Shaping a nanobody against a DUF1820 family protein

The starting design is a nanobody that sits with its CDR3 loop against a strand of the target, a DUF1820 family protein from Marinicella. All structures and binding effects here come from computation, not measurement.

Target: MKTKSLYRINYITNADVYELYAQSVSSQDMLGFITLSDLLFEVNTQVVIDPVEERLKTEFEGVKTLHIPLHNVLKIEEVEQKQSCKIKALKAHNNITTLSPQPGTKP

Starting design: QVQLQESGGGLVQAGGSLRLSCAASGSTSGILFMGWYRQAPGKQRELVAVIDSGSIKYADSVKGRFTISRDNAKNTVYLQMDSLRPEDTAVYYCNALQRTRGFTPYWGQGTQVTVSS

Structure prediction before any mutation:
Amino acid sequence: MKTKSLYRINYITNADVYELYAQSVSSQDMLGFITLSDLLFEVNTQVVIDPVEERLKTEFEGVKTLHIPLHNVLKIEEVEQKQSCKIKALKAHNNITTLSPQPGTKP
Amino acid sequence: QVQLQESGGGLVQAGGSLRLSCAASGSTSGILFMGWYRQAPGKQRELVAVIDSGSIKYADSVKGRFTISRDNAKNTVYLQMDSLRPEDTAVYYCNALQRTRGFTPYWGQGTQVTVSS
Repeated sequence: MKTKSLYRINYITNADVYELYAQSVSSQDMLGFITLSDLLFEVNTQVVIDPVEERLKTEFEGVKTLHIPLHNVLKIEEVEQKQSCKIKALKAHNNITTLSPQPGTKP
Repeated sequence: QVQLQESGGGLVQAGGSLRLSCAASGSTSGILFMGWYRQAPGKQRELVAVIDSGSIKYADSVKGRFTISRDNAKNTVYLQMDSLRPEDTAVYYCNALQRTRGFTPYWGQGTQVTVSS
């Protein structure tokens, strides 16, 4: 039996860029949104702890479904293997033509 | 790569009408839906209307006044805006979502709509 697909999603939230992993992505559940289900966070069973991933796991604790407005979605990639989830400052992405929900000064 | 080109923006008096167009070009196979968003100064970008092969959704604030339509042969989406109000003043952005190995969103550069009282 084939395994589920794995997606890496980069999106803008609260002036940061989150990079999350999910096994289900839908554009059909809520028009104008991308819907993520089966969010994946590494459970730390090893000596090394990724503090960003632990923070994200806590932030999304109990979230069954995440609906992201399409204008906040930067990229969704189908990938073969999960890597660590990330939080990146939006300022570090200055070259992004932003469709940010909180625009600053004019470009 | 998909490029989106908006047209049809401008200045109009309250109660008037405008028709926006957005043409998609480039590698357009796999486009799932197209739509319109708008952003007024100091406000968050908001959905106005979206259309896919089977469904249309409008923001509550524009229902009954705006109509989205799509010409699939031309990969073009239209937004007919009737009974315009000053609060409709915004930059209107065309959007498309393409099924790739994942999903890729595309945005136009925006077209200004200004509704004067």

Numbering is sequential along each chain, not by an antibody scheme. In CDR3, F103 rests against target V25 and I76 and shares a backbone hydrogen bond with the latter. R101 forms a salt bridge with target E80, and P105 meets target V73. In CDR2, V50 and K57 flank target L31, while CDR1's F33 covers target L70. Framework residues Y37, R45 and W107 gather around target H71.

Each design alters the template, the best binder so far. Changes carry forward only when they improve on it.

Problem: Could F33Y/N95W/R101E boost predicted affinity for the target?

Solution: No, predicted binding falls sharply, and no reliable pose emerges. Glutamate at 101 would face the like charge of target E80, though the added bulk near target L70 may also matter.

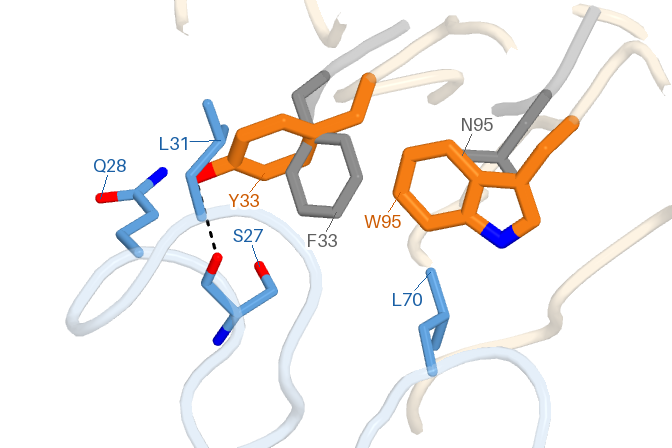
F33Y/N95W near target L31 and L70, with old side chains gray, new ones orange and target residues blue. In every panel, a dashed line is a polar contact in that particular model; the text counts only contacts that most of the models share.

Problem: Is V50L/F103L predicted to bind more strongly?

Solution: No, it is predicted to bind more weakly, and its placement is uncertain. Leucine may cover target V25 and I76 less fully than phenylalanine, or fit target L31 less well than valine.

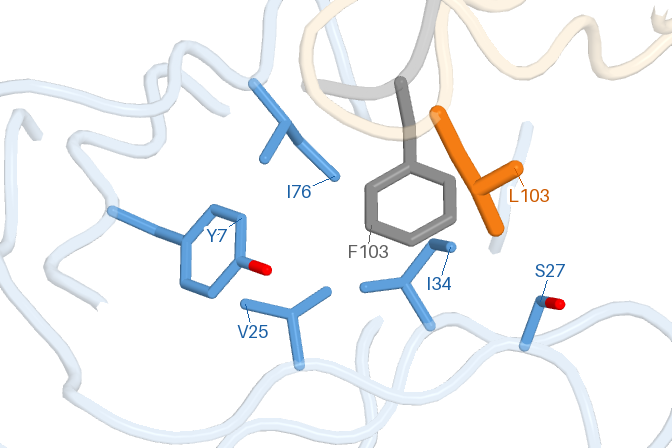
F103L laid onto the template's pose, beside target V25 and I76.

Problem: Does V50I/K57A/G102K weaken or strengthen modelled binding?

Solution: It greatly weakens modelled binding, leaving no dependable pose. Alanine cannot reproduce K57's hydrogen bond to the target L31 backbone, and lysine at 102 may crowd the target strand.

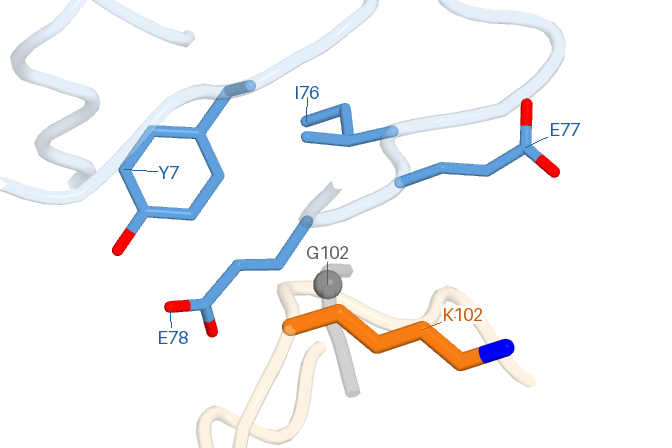
G102K beside target I76, E77 and E78.

Problem: Could D52N/R99L/P105L boost computed affinity?

Solution: No, computed affinity drops steeply, and the binder's position is unresolved. D52 and R99 only graze the target beforehand. Losing the rigid proline against target V73 may loosen CDR3, but that effect is not isolated.

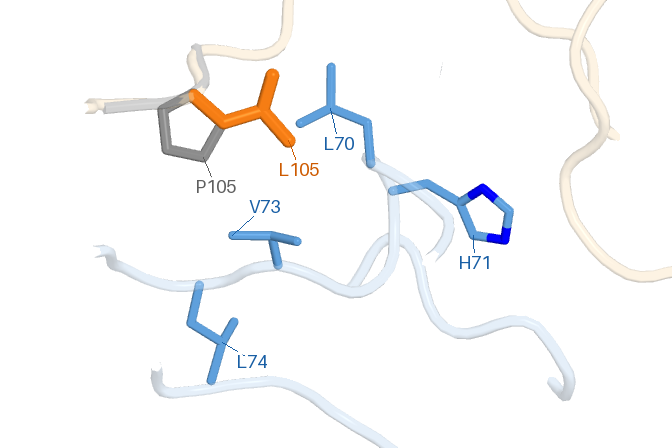
P105L overlaid on the template's pose, near target V73 and L74.

Problem: Is V50I/F103Y expected to bind more strongly?

Solution: Yes, stronger binding is predicted, and this becomes the template. I50 still presses against target L31, while Y103 keeps the backbone bond and the packing with target V25 and I76. Slightly larger side chains may fit better, but the unchanged contacts leave the gain unexplained.

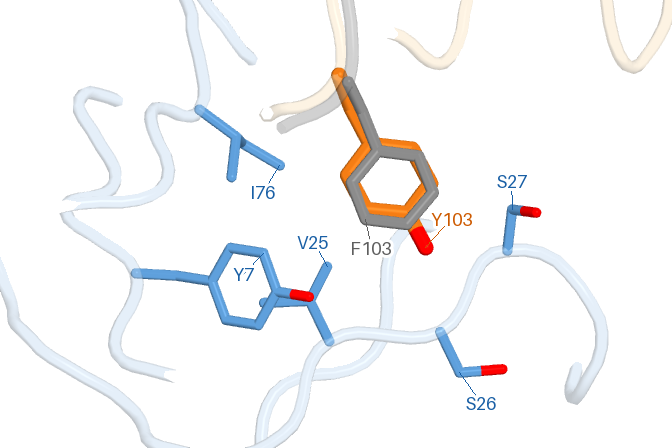
F103Y beside target V25, S27 and I76.

Problem: Does I50L/Y103Q weaken or strengthen predicted binding?

Solution: It weakens predicted binding severely, with no trustworthy pose. Flexible, polar glutamine probably substitutes poorly for a ring against nonpolar target V25 and I76. Leucine also alters the branching against target L31.

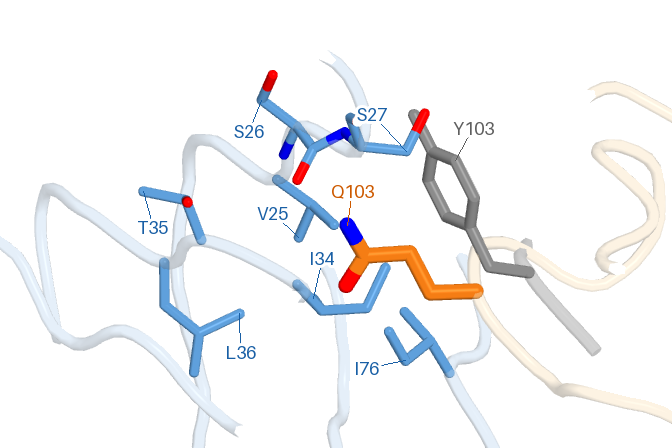
Y103Q laid onto the template's pose, near target V25, I34 and I76.

Problem: Could F33S/I56F boost modelled affinity?

Solution: Yes, modelled affinity rises greatly, and both changes enter the template. S33 gives up the contact with target L70, while position 56 still only brushes target L31, against which binder D52 now packs. Removing the ring at 33 may let the binder settle better, though neither change is tested alone.

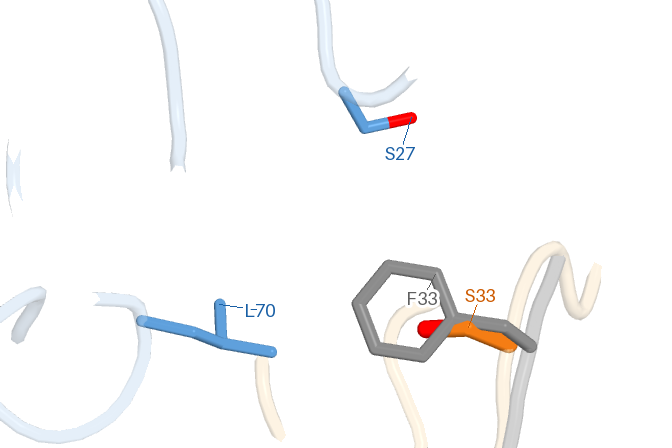
F33S near target S27 and L70.

Problem: Is R99S/T104N predicted to bind more tightly?

Solution: No, it is predicted to bind far more weakly. Serine loses the hydrogen bond that the template's R99 makes to target Y7, and N104 only skims target K75 and I76. The pose shifts, bringing Y103 against target Y7 but breaking R101's salt bridge. The lost polar links probably outweigh the new packing.

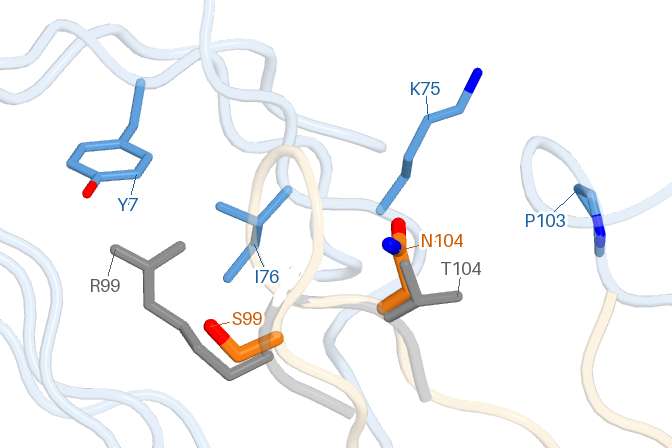
R99S/T104N near target Y7, K75 and I76.

Problem: Does S55E/G102A weaken or strengthen computed binding?

Solution: It weakens computed binding greatly. Both positions still make only glancing contact, but the binder moves and D52 loses its packing with target L31. CDR3 may need glycine's backbone freedom, or E55 may repel nearby binder D52.

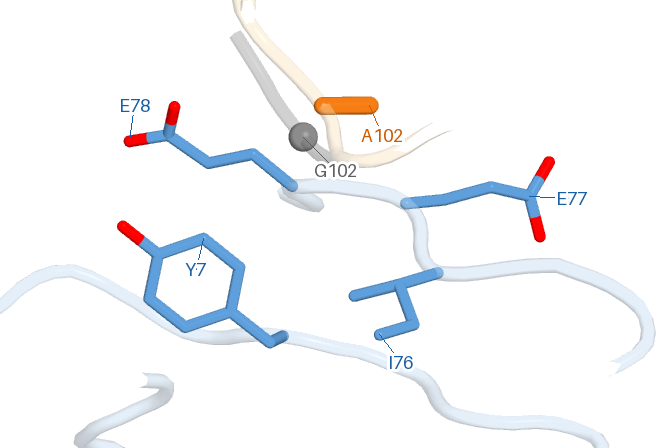
G102A beside target I76, E77 and E78.

Problem: Could F56L/N95D raise predicted affinity?

Solution: No, a large loss is predicted. Position 56 slips away from target L31, and in the shifted pose L97 no longer rests on target L70. Placing aspartate's charge beside that target leucine may be costly.

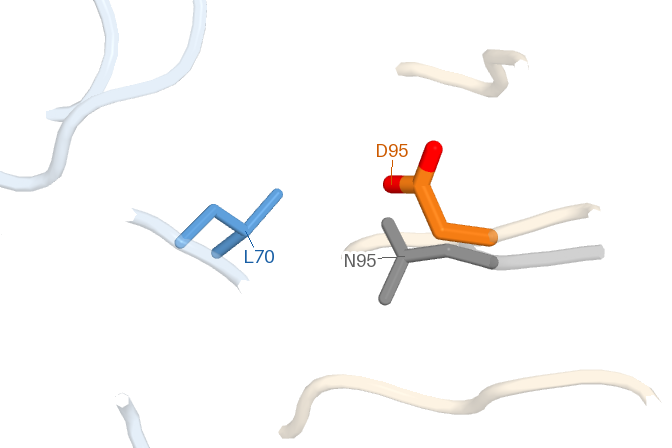
N95D beside target L70.

Problem: Is L97F/Y103M expected to bind more strongly?

Solution: No, much weaker binding is expected, with no convincing pose. Phenylalanine may crowd target L70. Methionine lacks both the ring and the hydroxyl of Y103, which in this template also hydrogen-bonds to the target V25 backbone.

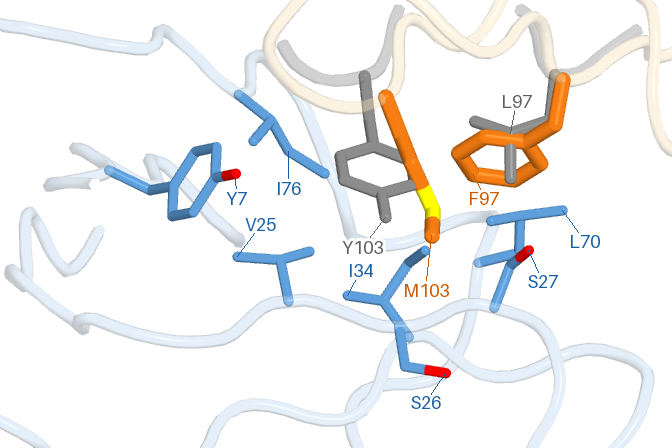
L97F/Y103M near target V25, L70 and I76.

Problem: Does S55K/F56T/Y103F weaken or strengthen modelled binding?

Solution: It strengthens modelled binding, and all three changes carry forward. F103 keeps its packing and its backbone bond to target I76, so tyrosine's extra hydrogen bond seems dispensable. K55 and T56 only graze target L31, and D52's packing there is lost. These contacts do not account for the improvement.

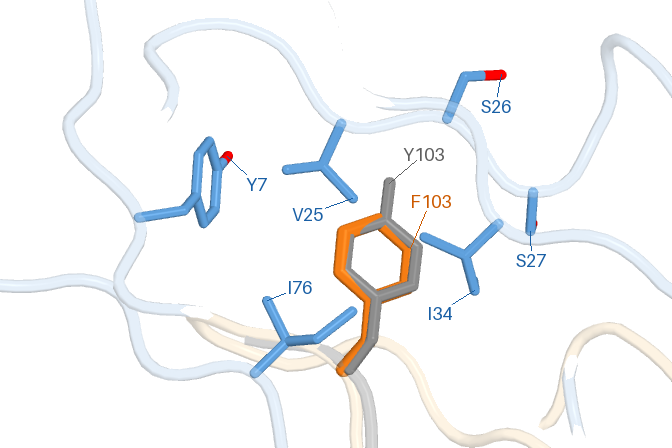
Y103F beside target V25, I34 and I76.

Problem: Could I50F/P105K boost computed affinity?

Solution: No, computed affinity falls heavily, and the placement is unreliable. Phenylalanine may be too large where I50 meets target L31 and G32, while lysine replaces a rigid residue with a flexible charge near nonpolar target V73 and L74.

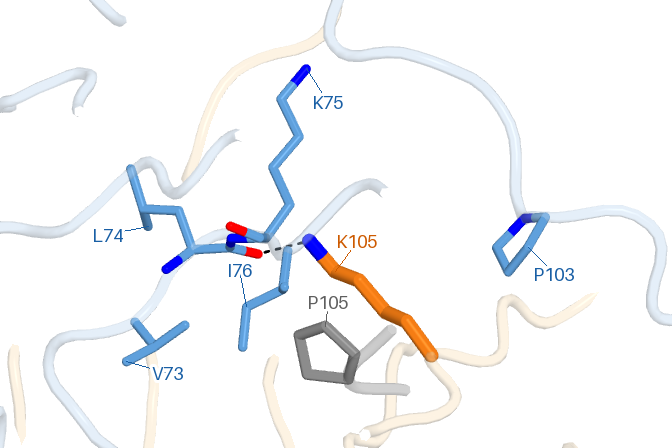
P105K near target V73, L74 and K75.

Problem: Is R101S/G102N predicted to bind more strongly?

Solution: No, predicted binding is far weaker, with no clear pose. Serine cannot form the salt bridge to target E80, and asparagine may restrict a turn that glycine allows.

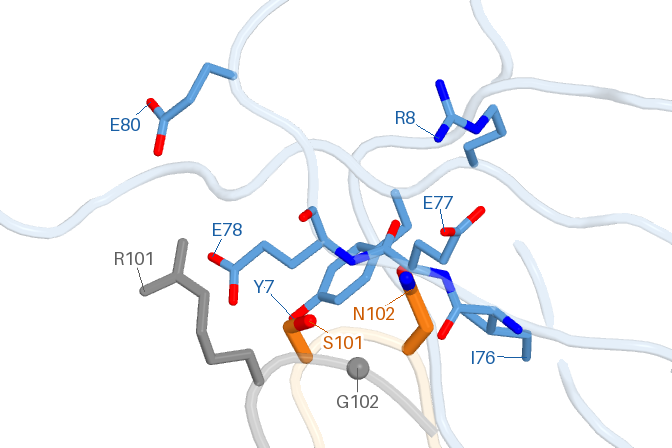
R101S/G102N overlaid on the template's pose, near target E78 and E80.

Problem: Does D52G/K57Q/N95D weaken or strengthen predicted binding?

Solution: It sharply weakens predicted binding and leaves the pose in doubt. Glutamine may not match K57's packing and hydrogen bond with target L31, and D95 again puts a charge near target L70.

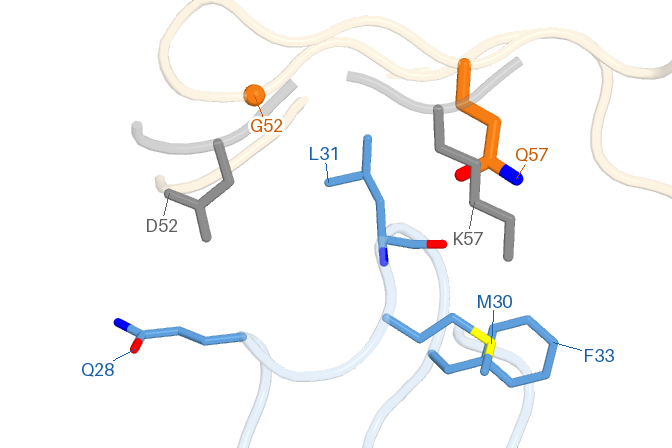
D52G/K57Q near target Q28, M30 and L31.

Problem: Could L32T/D52N/K55H improve modelled affinity?

Solution: No, modelled affinity is much lower. Position 32 loses a faint contact with target S27, which F103 now leans against, while N52 and H55 stay at the fringe of target L31. Such small differences do not explain the loss.

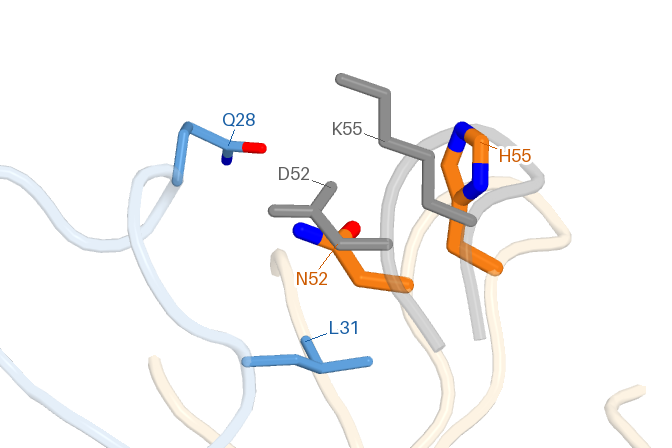
D52N/K55H near target Q28 and L31.

Problem: Is D52N/P105F expected to bind more tightly?

Solution: No, far weaker binding is expected, without a dependable pose. P105 only brushes target V73 and L74 in this template, so its value may lie in shaping the loop. D52N, also present in earlier weaker designs, could contribute.

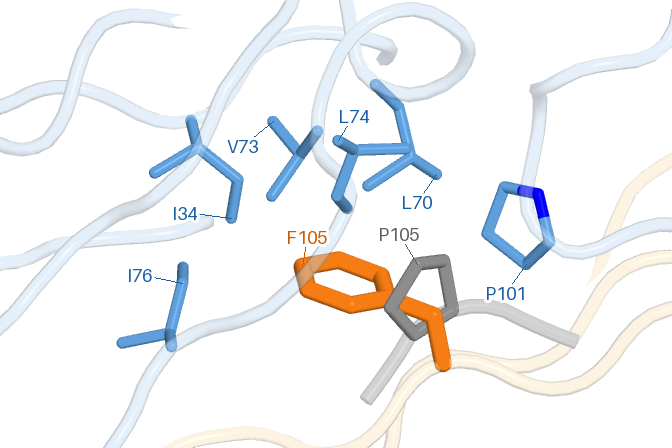
P105F near target L70, V73 and L74.

Problem: Does L32G/R101D weaken or strengthen computed binding?

Solution: It greatly weakens computed binding, and the binder adopts a different pose in which neither new residue holds a steady contact. Reversing the charge removes the salt bridge and probably repels target E80.

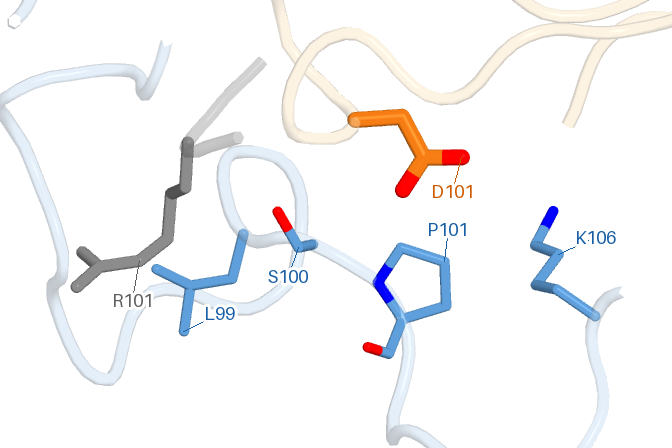
R101D with the template laid onto the variant's pose, near target L99, S100, P101 and K106.

The best design overall carries F33S/V50I/S55K/I56T. It is predicted to bind far better than the start, with a confidently modelled interface.

Final design: QVQLQESGGGLVQAGGSLRLSCAASGSTSGILSMGWYRQAPGKQRELVAIIDSGKTKYADSVKGRFTISRDNAKNTVYLQMDSLRPEDTAVYYCNALQRTRGFTPYWGQGTQVTVSS

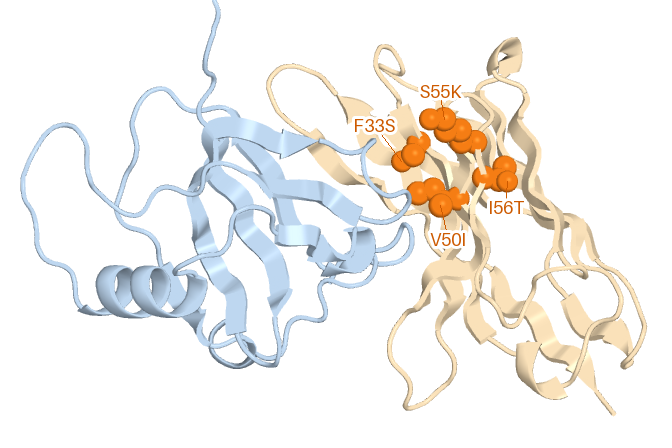
The whole final complex, with the target pale blue, the binder pale orange and side chains that differ from the start as orange spheres.

The predictions favor a CDR3 anchored by an aromatic ring at 103, phenylalanine or tyrosine, against target V25 and I76. Around it they favor R101 paired with target E80, R99 bonded to target Y7, and L97 against target L70. In CDR2, a beta-branched residue such as isoleucine at 50 and lysine at 57 suit target L31, while framework Y37, R45 and W107, never varied here, hold target H71. Position 33 can be small, and peripheral positions 55 and 56 accept lysine and threonine.

The predictions disfavor acidic residues at 95 or 101, nonaromatic residues at 103, leucine or phenylalanine at 50, and replacing D52, G102 or P105. Because every design combines changes, each single-position preference remains an inference.